Substitutions in a nanobody against the USP7 MATH domain

The target was the MATH domain of rat ubiquitin carboxyl-terminal hydrolase 7 (USP7): EATFQFTVERFSRLSESVLSPPCFVRNLPWKIMVMPRFYPDRPHQKSVGFFLQCNAESDSTSWSCHAQAVLKIINYRDDDKSFSRRISHLFFHKENDWGFSNFMAWSEVTDPEKGFIDDDKVTFEVFV

The starting binder was a 126-residue nanobody (VHH): QVQLVESGGGLVQAGDSLRLSCAASGRTFSSGNMGWFRQALGKEREFVAVIRLGTGITYYTDSVKGRFTISRDNAKNTVYLQMNSLKPEDTAVYYCARDRYSGDDPINPGDFMDYWGQGTQVTVSS

Here is the predicted structure of the unmutated complex.
């Protein structure tokens, strides 16, 4: 029902999770959440974590929303090479986010020849 | 800060059972995931079992289905792994792990947990 984007700047230096501003859909706030993820045994292998979060700042326990979404990292050179994954999840206060810890390899997103990173910025998109 | 402490490992014979415990210090958990991973000598750490704390839904790697059961005790902030019909192939260091985020791939809920215990050795002799 809506598409929103979030551009993470200084992406190569990202060390903690980052949240987008909210996008309101069906009167609920939705955010993109992005972080680096690591294998405990393989410190040189790194992934991009990409999650959709709903209504996490509310203290209410009475809300829910079943949503299907497409999570995408934009390829600025060629949109046909953008990479996406789909989710279907019942969001509620005890499970207010859903996504992928291993959405893409970090080395692939940060490779300047692949088209995902420009001026150390990477754009994430959600269609929900 | 969350700290995870495993207990219950040991040396047993094939066919025996063991119950591992993982006590989490700090905040009471009502969301996210907790689970068990293992690492055999010379191999990479592999997923064993996970429980979604918000719903109680569980997932297991194929090689342990029907033999291992993950459960939780909300009052004690503790997660258990009941391991029945143990095989020598189950020999490994078993790690408890915790992730604050609700979602992950259910088939491979990930090697990417936020917090890890120090591990407990399980050795199954024939």
């Amino acid at each position: 029902e809506a598409t929103f984007q979030f551009t993470v700047e200084r992406f190569s230096r990202l060390s903690e999770s980052v949240l987008s501003p909210p996008c309101f859909v069906r009167n609920l706030p939705w955010k993109i959440m992005v972080m680096p993820r690591f294998y405990p045994d393989r410190p040189h292998q790194k992934s991009v974590g990409f999650f959709l979060q709903c209504n996490a700042e509310s203290d209410s326990t009475s809300w829910s929303c079943h949503a299907q979404a497409v999570l995408k990292i934009i390829n600025y050179r060629d949109d046909d090479k953008s990479f996406s994954r789909r989710i279907s999840h019942l969001f509620f206060h005890k499970e207010n986010d859903w996504g992928f810890s291993n959405f893409m390899a970090w080395s692939e997103v940060t490779d300047p020849e692949k088209g995902f990173i420009d001026d150390d910025k990477v754009t994430f998109e959600v269609f929900v | 800060q969350v700290q995870l402490v495993e207990s219950g490992g040991g040396l047993v014979q094939a066919g025996d059972s063991l119950r591992l415990s993982c006590a989490a210090s700090g905040r009471t958990f009502s969301s996210g995931n907790m689970g068990w991973f293992r690492q055999a000598l010379g191999k990479e750490r592999e997923f064993v079992a996970v429980i979604r704390l918000g719903t109680g839904i569980t997932y297991y790697t194929d090689s342990v289905k029907g033999r291992f059961t993950i459960s939780r005790d909300n009052a004690k902030n503790t997660v258990y792994l009941q391991m029945n019909s143990l095989k020598p192939e189950d020999t490994a260091v078993y790690y408890c792990a915790r992730d604050r985020y609700s979602g992950d791939d259910p088939i491979n809920p990930g090697d990417f947990m936020d917090y890890w215990g120090q591990g407990t050795q399980v050795t199954v002799s024939s």

The site on the target included a hydrophobic patch on the strands (Met33, Met35, Phe51), a stretch from Arg37 to Arg42, and a loop region from Phe92 to Asn102 that mixed charged, polar and aromatic residues. The nanobody met it with all three complementarity-determining regions (CDRs) and part of its framework. Residues were numbered sequentially along each chain, not by an antibody scheme. All structures and binding outcomes were computed, and none was measured.

1. The substitution p.Ser30Gly removed a CDR1 side chain that only grazed target Lys94. Predicted binding was weaker than for the starting design, which remained the running best. Gly30 grazed Lys94 too, so the contacts did not explain the loss. Glycine may have made the loop more flexible.

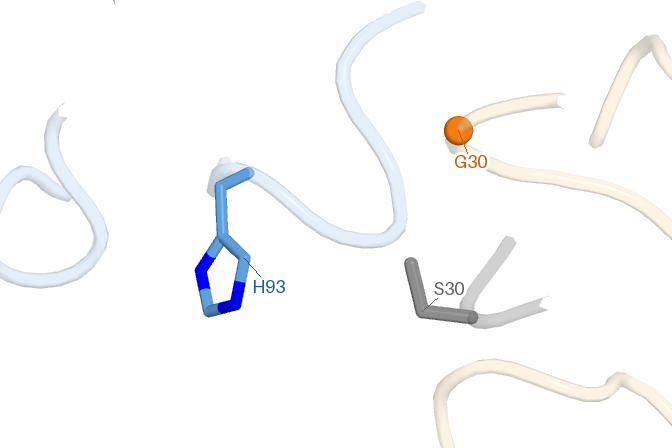
Binder p.Ser30Gly near target His93, with the old side chain in gray, the new residue in orange and the target in blue. Only one of the repeated predictions is pictured each time, with dashes for its possible hydrogen bonds; the text follows the consensus of the predictions, so the two can differ.

2. In CDR2, p.Arg52Val + p.Thr55Val replaced two partners of target Glu95. Arg52 had formed a salt bridge with it and rested against target Trp98, while Thr55 had hydrogen-bonded to it and touched target Phe92. The variant was predicted to bind far worse and was set aside. It could not be placed reliably on the target. Valine cannot pair with a carboxylate, a plausible cause, although this variant did not separate the substitutions.

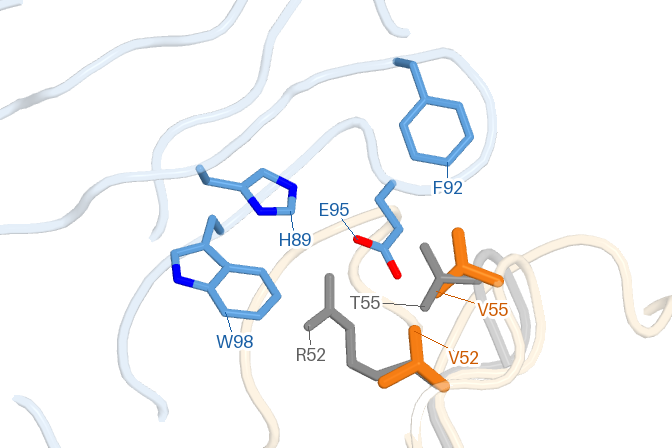
Binder p.Arg52Val + p.Thr55Val, overlaid on the earlier pose, with target His89, Phe92, Glu95 and Trp98.

3. With p.Tyr101Val, CDR3 exchanged an aromatic ring that lay against target Met33, Met35 and Phe51 for a small branched side chain. This was expected to be a much weaker binder, and Tyr101 stayed. No dependable binding geometry emerged. Valine, though hydrophobic, was probably too short to cover that patch.

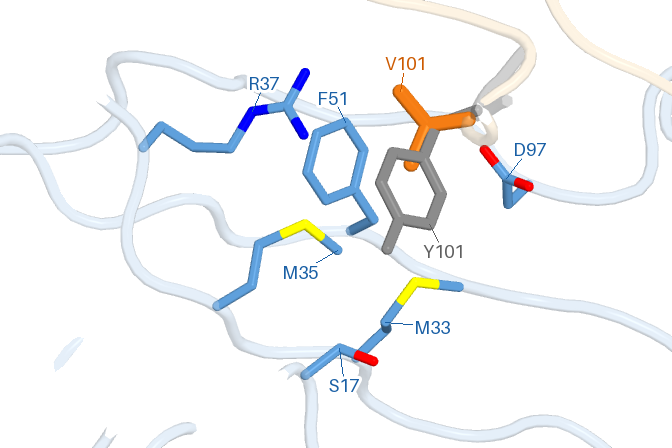
Binder p.Tyr101Val among target residues including Met33, Met35 and Phe51.

4. The variant p.Ser30Asp + p.Asp114Glu changed the serine that grazed target Lys94 and a CDR3 aspartate salt-bridged to target Arg37. It was predicted to bind better and became the running best. Asp30 now sat against Lys94, whereas Glu114 kept only marginal contact with Arg37. A negative charge beside the lysine may have outweighed the lost salt bridge, but neither substitution was tried alone.

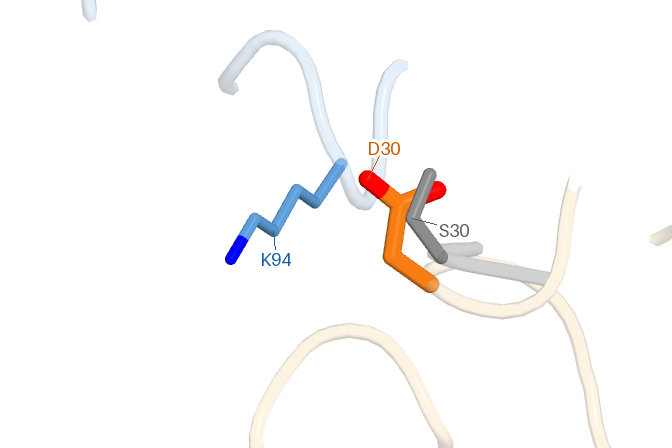
Binder p.Ser30Asp beside target Lys94.

5. In CDR3, p.Phe112Asn replaced a residue that touched target Arg37, Tyr39, Ser101 and Asn102 and made a backbone hydrogen bond to Arg37. Predicted binding was stronger, and the substitution was carried forward. Asn112 kept that bond and the contact with Arg37 and Tyr39, adding hydrogen bonds to target Ser47 and to the side chain and backbone of Ser101. Elsewhere, binder Arg45 gained contact with target Pro40, and binder Tyr101 with target Asp97. The amide probably satisfied polar groups that a phenyl ring could only cover.

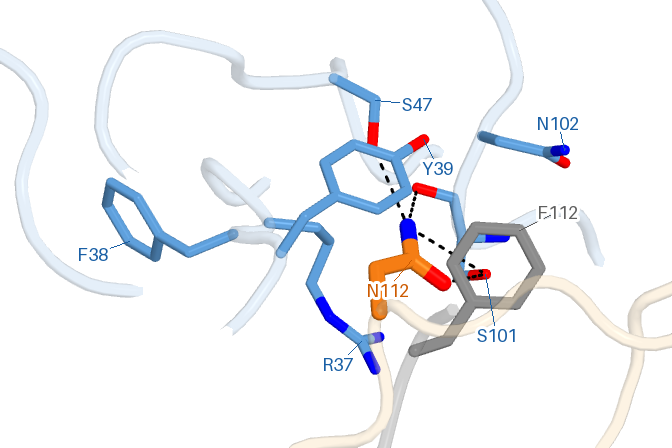
Binder p.Phe112Asn with target Arg37, Phe38, Tyr39, Ser47, Ser101 and Asn102.

6. The substitution p.Ser102His altered a CDR3 serine that touched target Trp98 and made a backbone hydrogen bond to target Asp97. It was predicted to be helpful and joined the running best. His102 retained those interactions, lay against target Glu95 and Asp97, and hydrogen-bonded to Asp97 through its side chain. Its backbone also bonded to that of target Gly99. The imidazole likely suited this acidic, aromatic surface by offering both a flat ring and a hydrogen-bond donor.

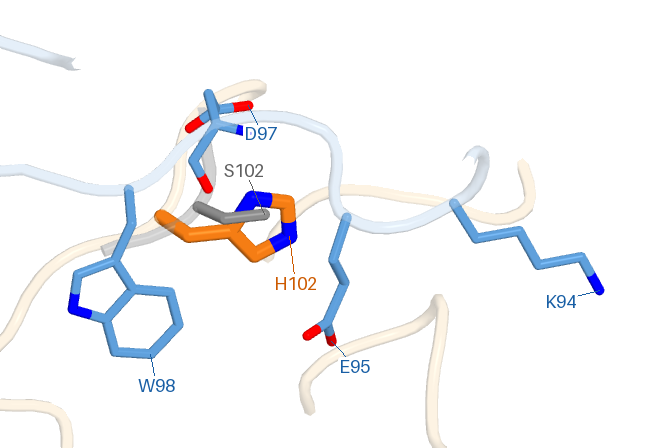
Binder p.Ser102His with target Lys94, Glu95, Asp97 and Trp98.

7. With p.Arg52Gln, a neutral amide replaced the arginine that paired with target Glu95 and leaned on target Trp98. Predicted binding was far weaker, so Arg52 was kept. The modelled complex was too uncertain to assign contacts. Since glutamine can still donate hydrogen bonds, the result suggested that arginine's charge, reach or flat guanidinium group mattered.

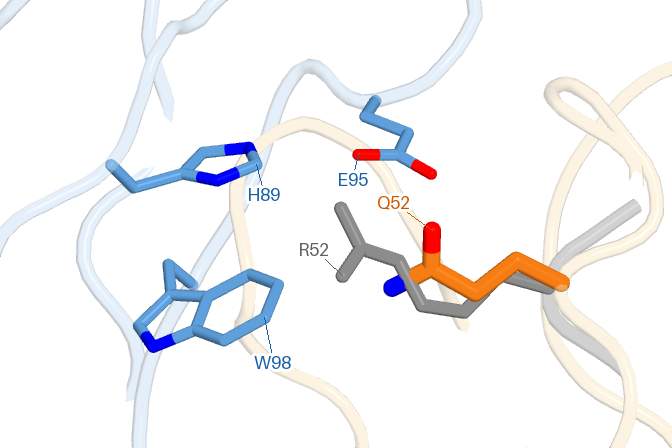
Binder p.Arg52Gln, overlaid on the earlier pose, with target His89, Glu95 and Trp98.

8. The variant p.Gly103Asn + p.Asp104Ile changed neighbors in CDR3. Gly103 had lightly touched target Trp98 and Gly99, and Asp104 had hydrogen-bonded to Trp98. The pair was predicted to be very harmful and was dropped. No trustworthy arrangement of the complex was found. Isoleucine could not supply the side-chain hydrogen bond, and replacing glycine may have strained the loop; either could have been responsible.

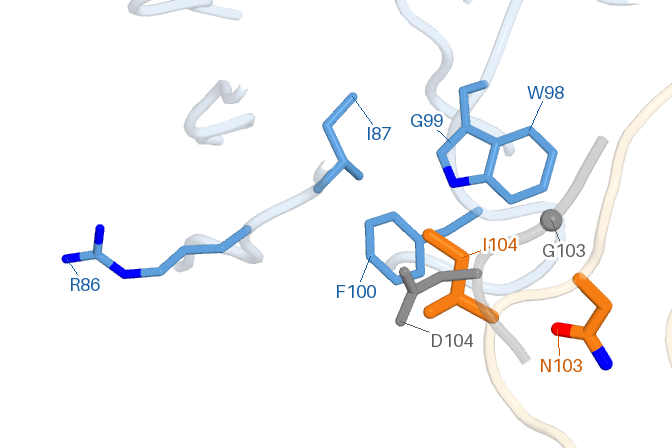
Binder p.Gly103Asn + p.Asp104Ile near target residues including Trp98, Gly99 and Phe100.

9. The reversion p.Asn112Phe removed the asparagine that hydrogen-bonded to target Ser101, touched Tyr39 and made a backbone bond to Arg37. The variant was predicted to bind worse, and Asn112 stayed. Phe112 kept the backbone bond and spread across target Arg37, Phe38, Tyr39, Ser47, Ser101 and Asn102. However, the hydrogen bonds to Ser101 disappeared, as did the packing of binder His102 against target Asp97. As in variant 5, polar pairing seemed more valuable here than broad contact.

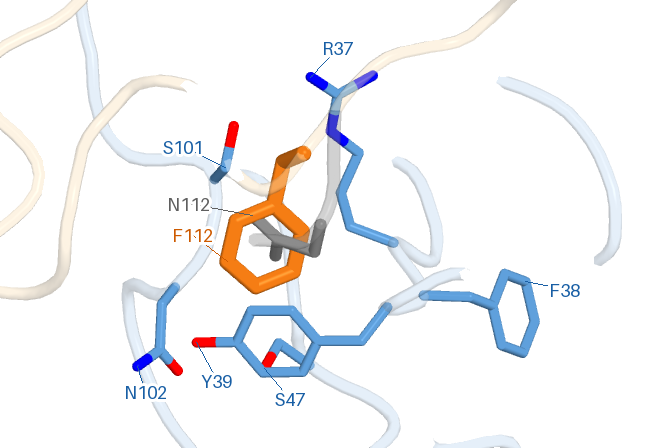
Binder p.Asn112Phe with target Arg37, Phe38, Tyr39, Ser47, Ser101 and Asn102.

10. In p.Gly103His + p.Asn112Phe, the same reversion of target Ser101's partner accompanied a change to the glycine beside target Trp98 and Gly99. This was expected to be a weaker binder and was not kept. His103 reached target Phe100 and Ser101, bonding to the latter's backbone, while Phe112 made no hydrogen bonds to the target. Binder Tyr101 and His102 lost packing against target Asp97, and binder Asp111 lost its salt bridge to target Arg42. The reversion might have accounted for the decline, leaving the effect of His103 unresolved.

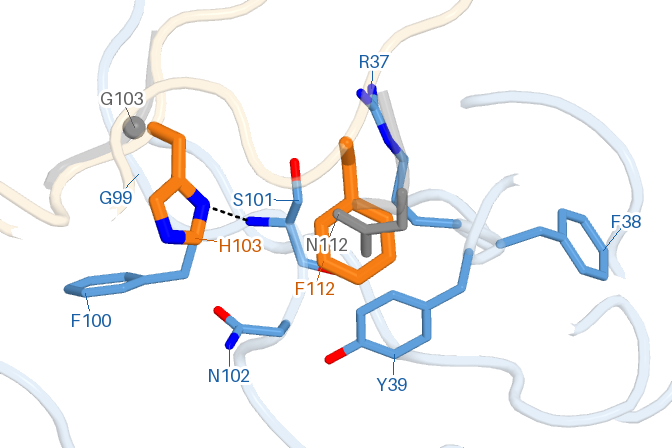
Binder p.Gly103His + p.Asn112Phe with target Arg37 to Tyr39 and Gly99 to Asn102.

11. The variant p.Ser31Leu + p.Glu114Pro replaced a CDR1 serine lying against target Lys94 and the glutamate that brushed target Arg37. Predicted binding was weaker, leaving the running best unchanged. Both new residues made much the same contacts as the old, but binder Asp30 lost its packing against Lys94, and binder Asn112 its backbone bond to Arg37. Leucine may have crowded its neighbor, or proline may have reshaped CDR3.

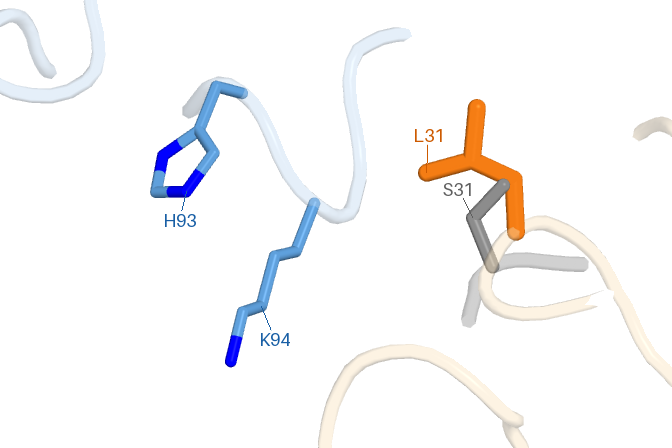
Binder p.Ser31Leu beside target His93 and Lys94.

12. In CDR3, p.Met113Leu changed a methionine in faint contact with target Arg37 and Phe38. The substitution was predicted to be harmful, and Met113 was retained. Leu113 had no consistent target contact. Binder Phe37 gained contact with target Tyr39, and binder Glu44 with target Arg42 and Gln45. Meanwhile, the salt bridges from binder Asp30 and Arg45 to target Lys94 and Asp41, respectively, were lost, along with binder His102's packing against target Asp97. Such scattered changes suggested that methionine helped set how the nanobody sat.

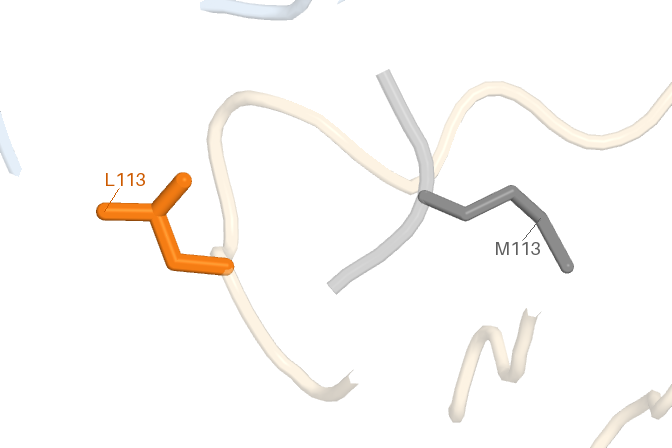
Binder p.Met113Leu, with the old binder overlaid on the new pose and no target residue near enough to draw.

13. The substitution p.His102Pro replaced the histidine that lay against target Glu95, Asp97 and Trp98 and hydrogen-bonded to Asp97 and Gly99. The variant was predicted to bind much worse and was discarded. Its position on the target remained uncertain. Proline lacks a backbone NH and restricts the chain, so it probably disrupted backbone bonding as well as removing the imidazole.

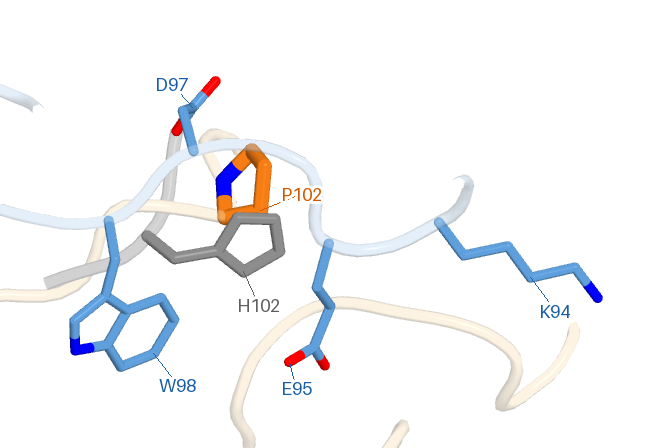
Binder p.His102Pro with target Lys94, Glu95, Asp97 and Trp98.

14. With p.His102Glu, a carboxylate replaced the same ring against target Glu95, Asp97 and Trp98. Predicted binding was far weaker, and His102 stayed. There was no reliable complex to inspect, but repulsion from Glu95 and Asp97 was a likely cause.

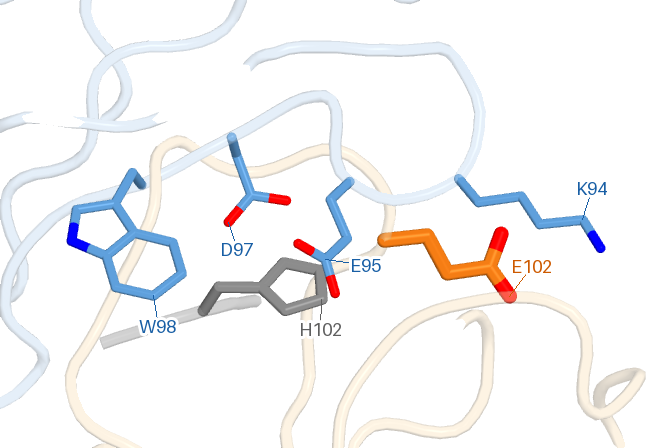
Binder p.His102Glu, overlaid on the earlier pose, with target Lys94, Glu95, Asp97 and Trp98.

15. In CDR2, p.Thr55Asn changed the threonine that touched target Phe92 and hydrogen-bonded to target Glu95. It was predicted to be harmless, with no clear gain, so the running best stood. Asn55 only skimmed Glu95, while binder Arg52 gained packing against that glutamate and perhaps compensated. Together with variant 7, this suggested that losing Arg52 was enough to explain variant 2.

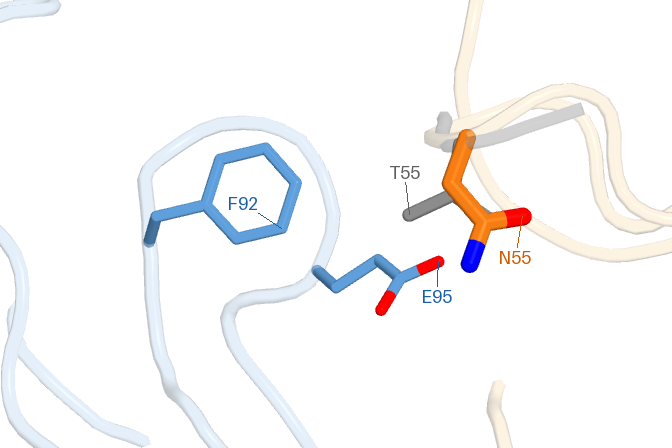
Binder p.Thr55Asn with target Phe92 and Glu95.

The best design overall carried p.Ser30Asp + p.Ser102His + p.Phe112Asn + p.Asp114Glu. It was predicted to bind far better than the start, with a confidently modelled interface.

Its sequence was: QVQLVESGGGLVQAGDSLRLSCAASGRTFDSGNMGWFRQALGKEREFVAVIRLGTGITYYTDSVKGRFTISRDNAKNTVYLQMNSLKPEDTAVYYCARDRYHGDDPINPGDNMEYWGQGTQVTVSS

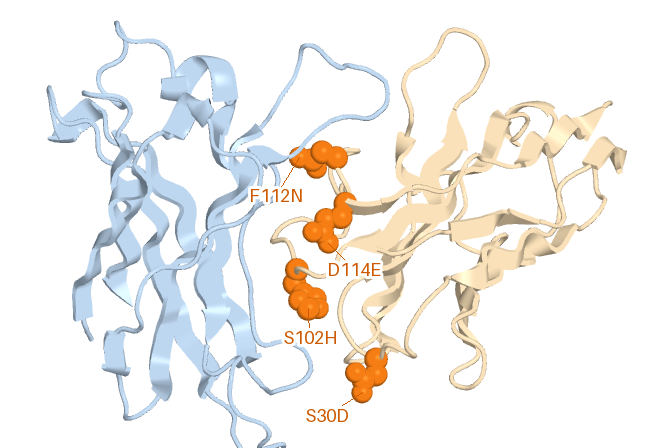
The whole final complex, with the target pale blue, the binder pale orange and side chains that differ from the start as orange spheres.

Against this target, the predictions favored an interface carried by binder positions 52, 101, 102 and 112. They preferred arginine at 52 for target Glu95 and Trp98, and a large aromatic side chain, tyrosine, at 101 for target Met33, Met35 and Phe51. At 102 they favored histidine, which could both pack and hydrogen-bond at target Asp97, and at 112 a small amide that bonded to target Ser101. Aspartate at 30 appeared to suit target Lys94, although it was introduced only alongside binder Glu114. Position 55 tolerated asparagine.

The predictions argued against neutralizing binder position 52, shrinking 101, placing proline or a negative charge at 102, and restoring phenylalanine at 112. They also disfavored the paired substitutions tried at 103 and 104 and at 31 and 114. Even residues with little target contact called for care, since glycine at 30 and leucine at 113 each weakened predicted binding.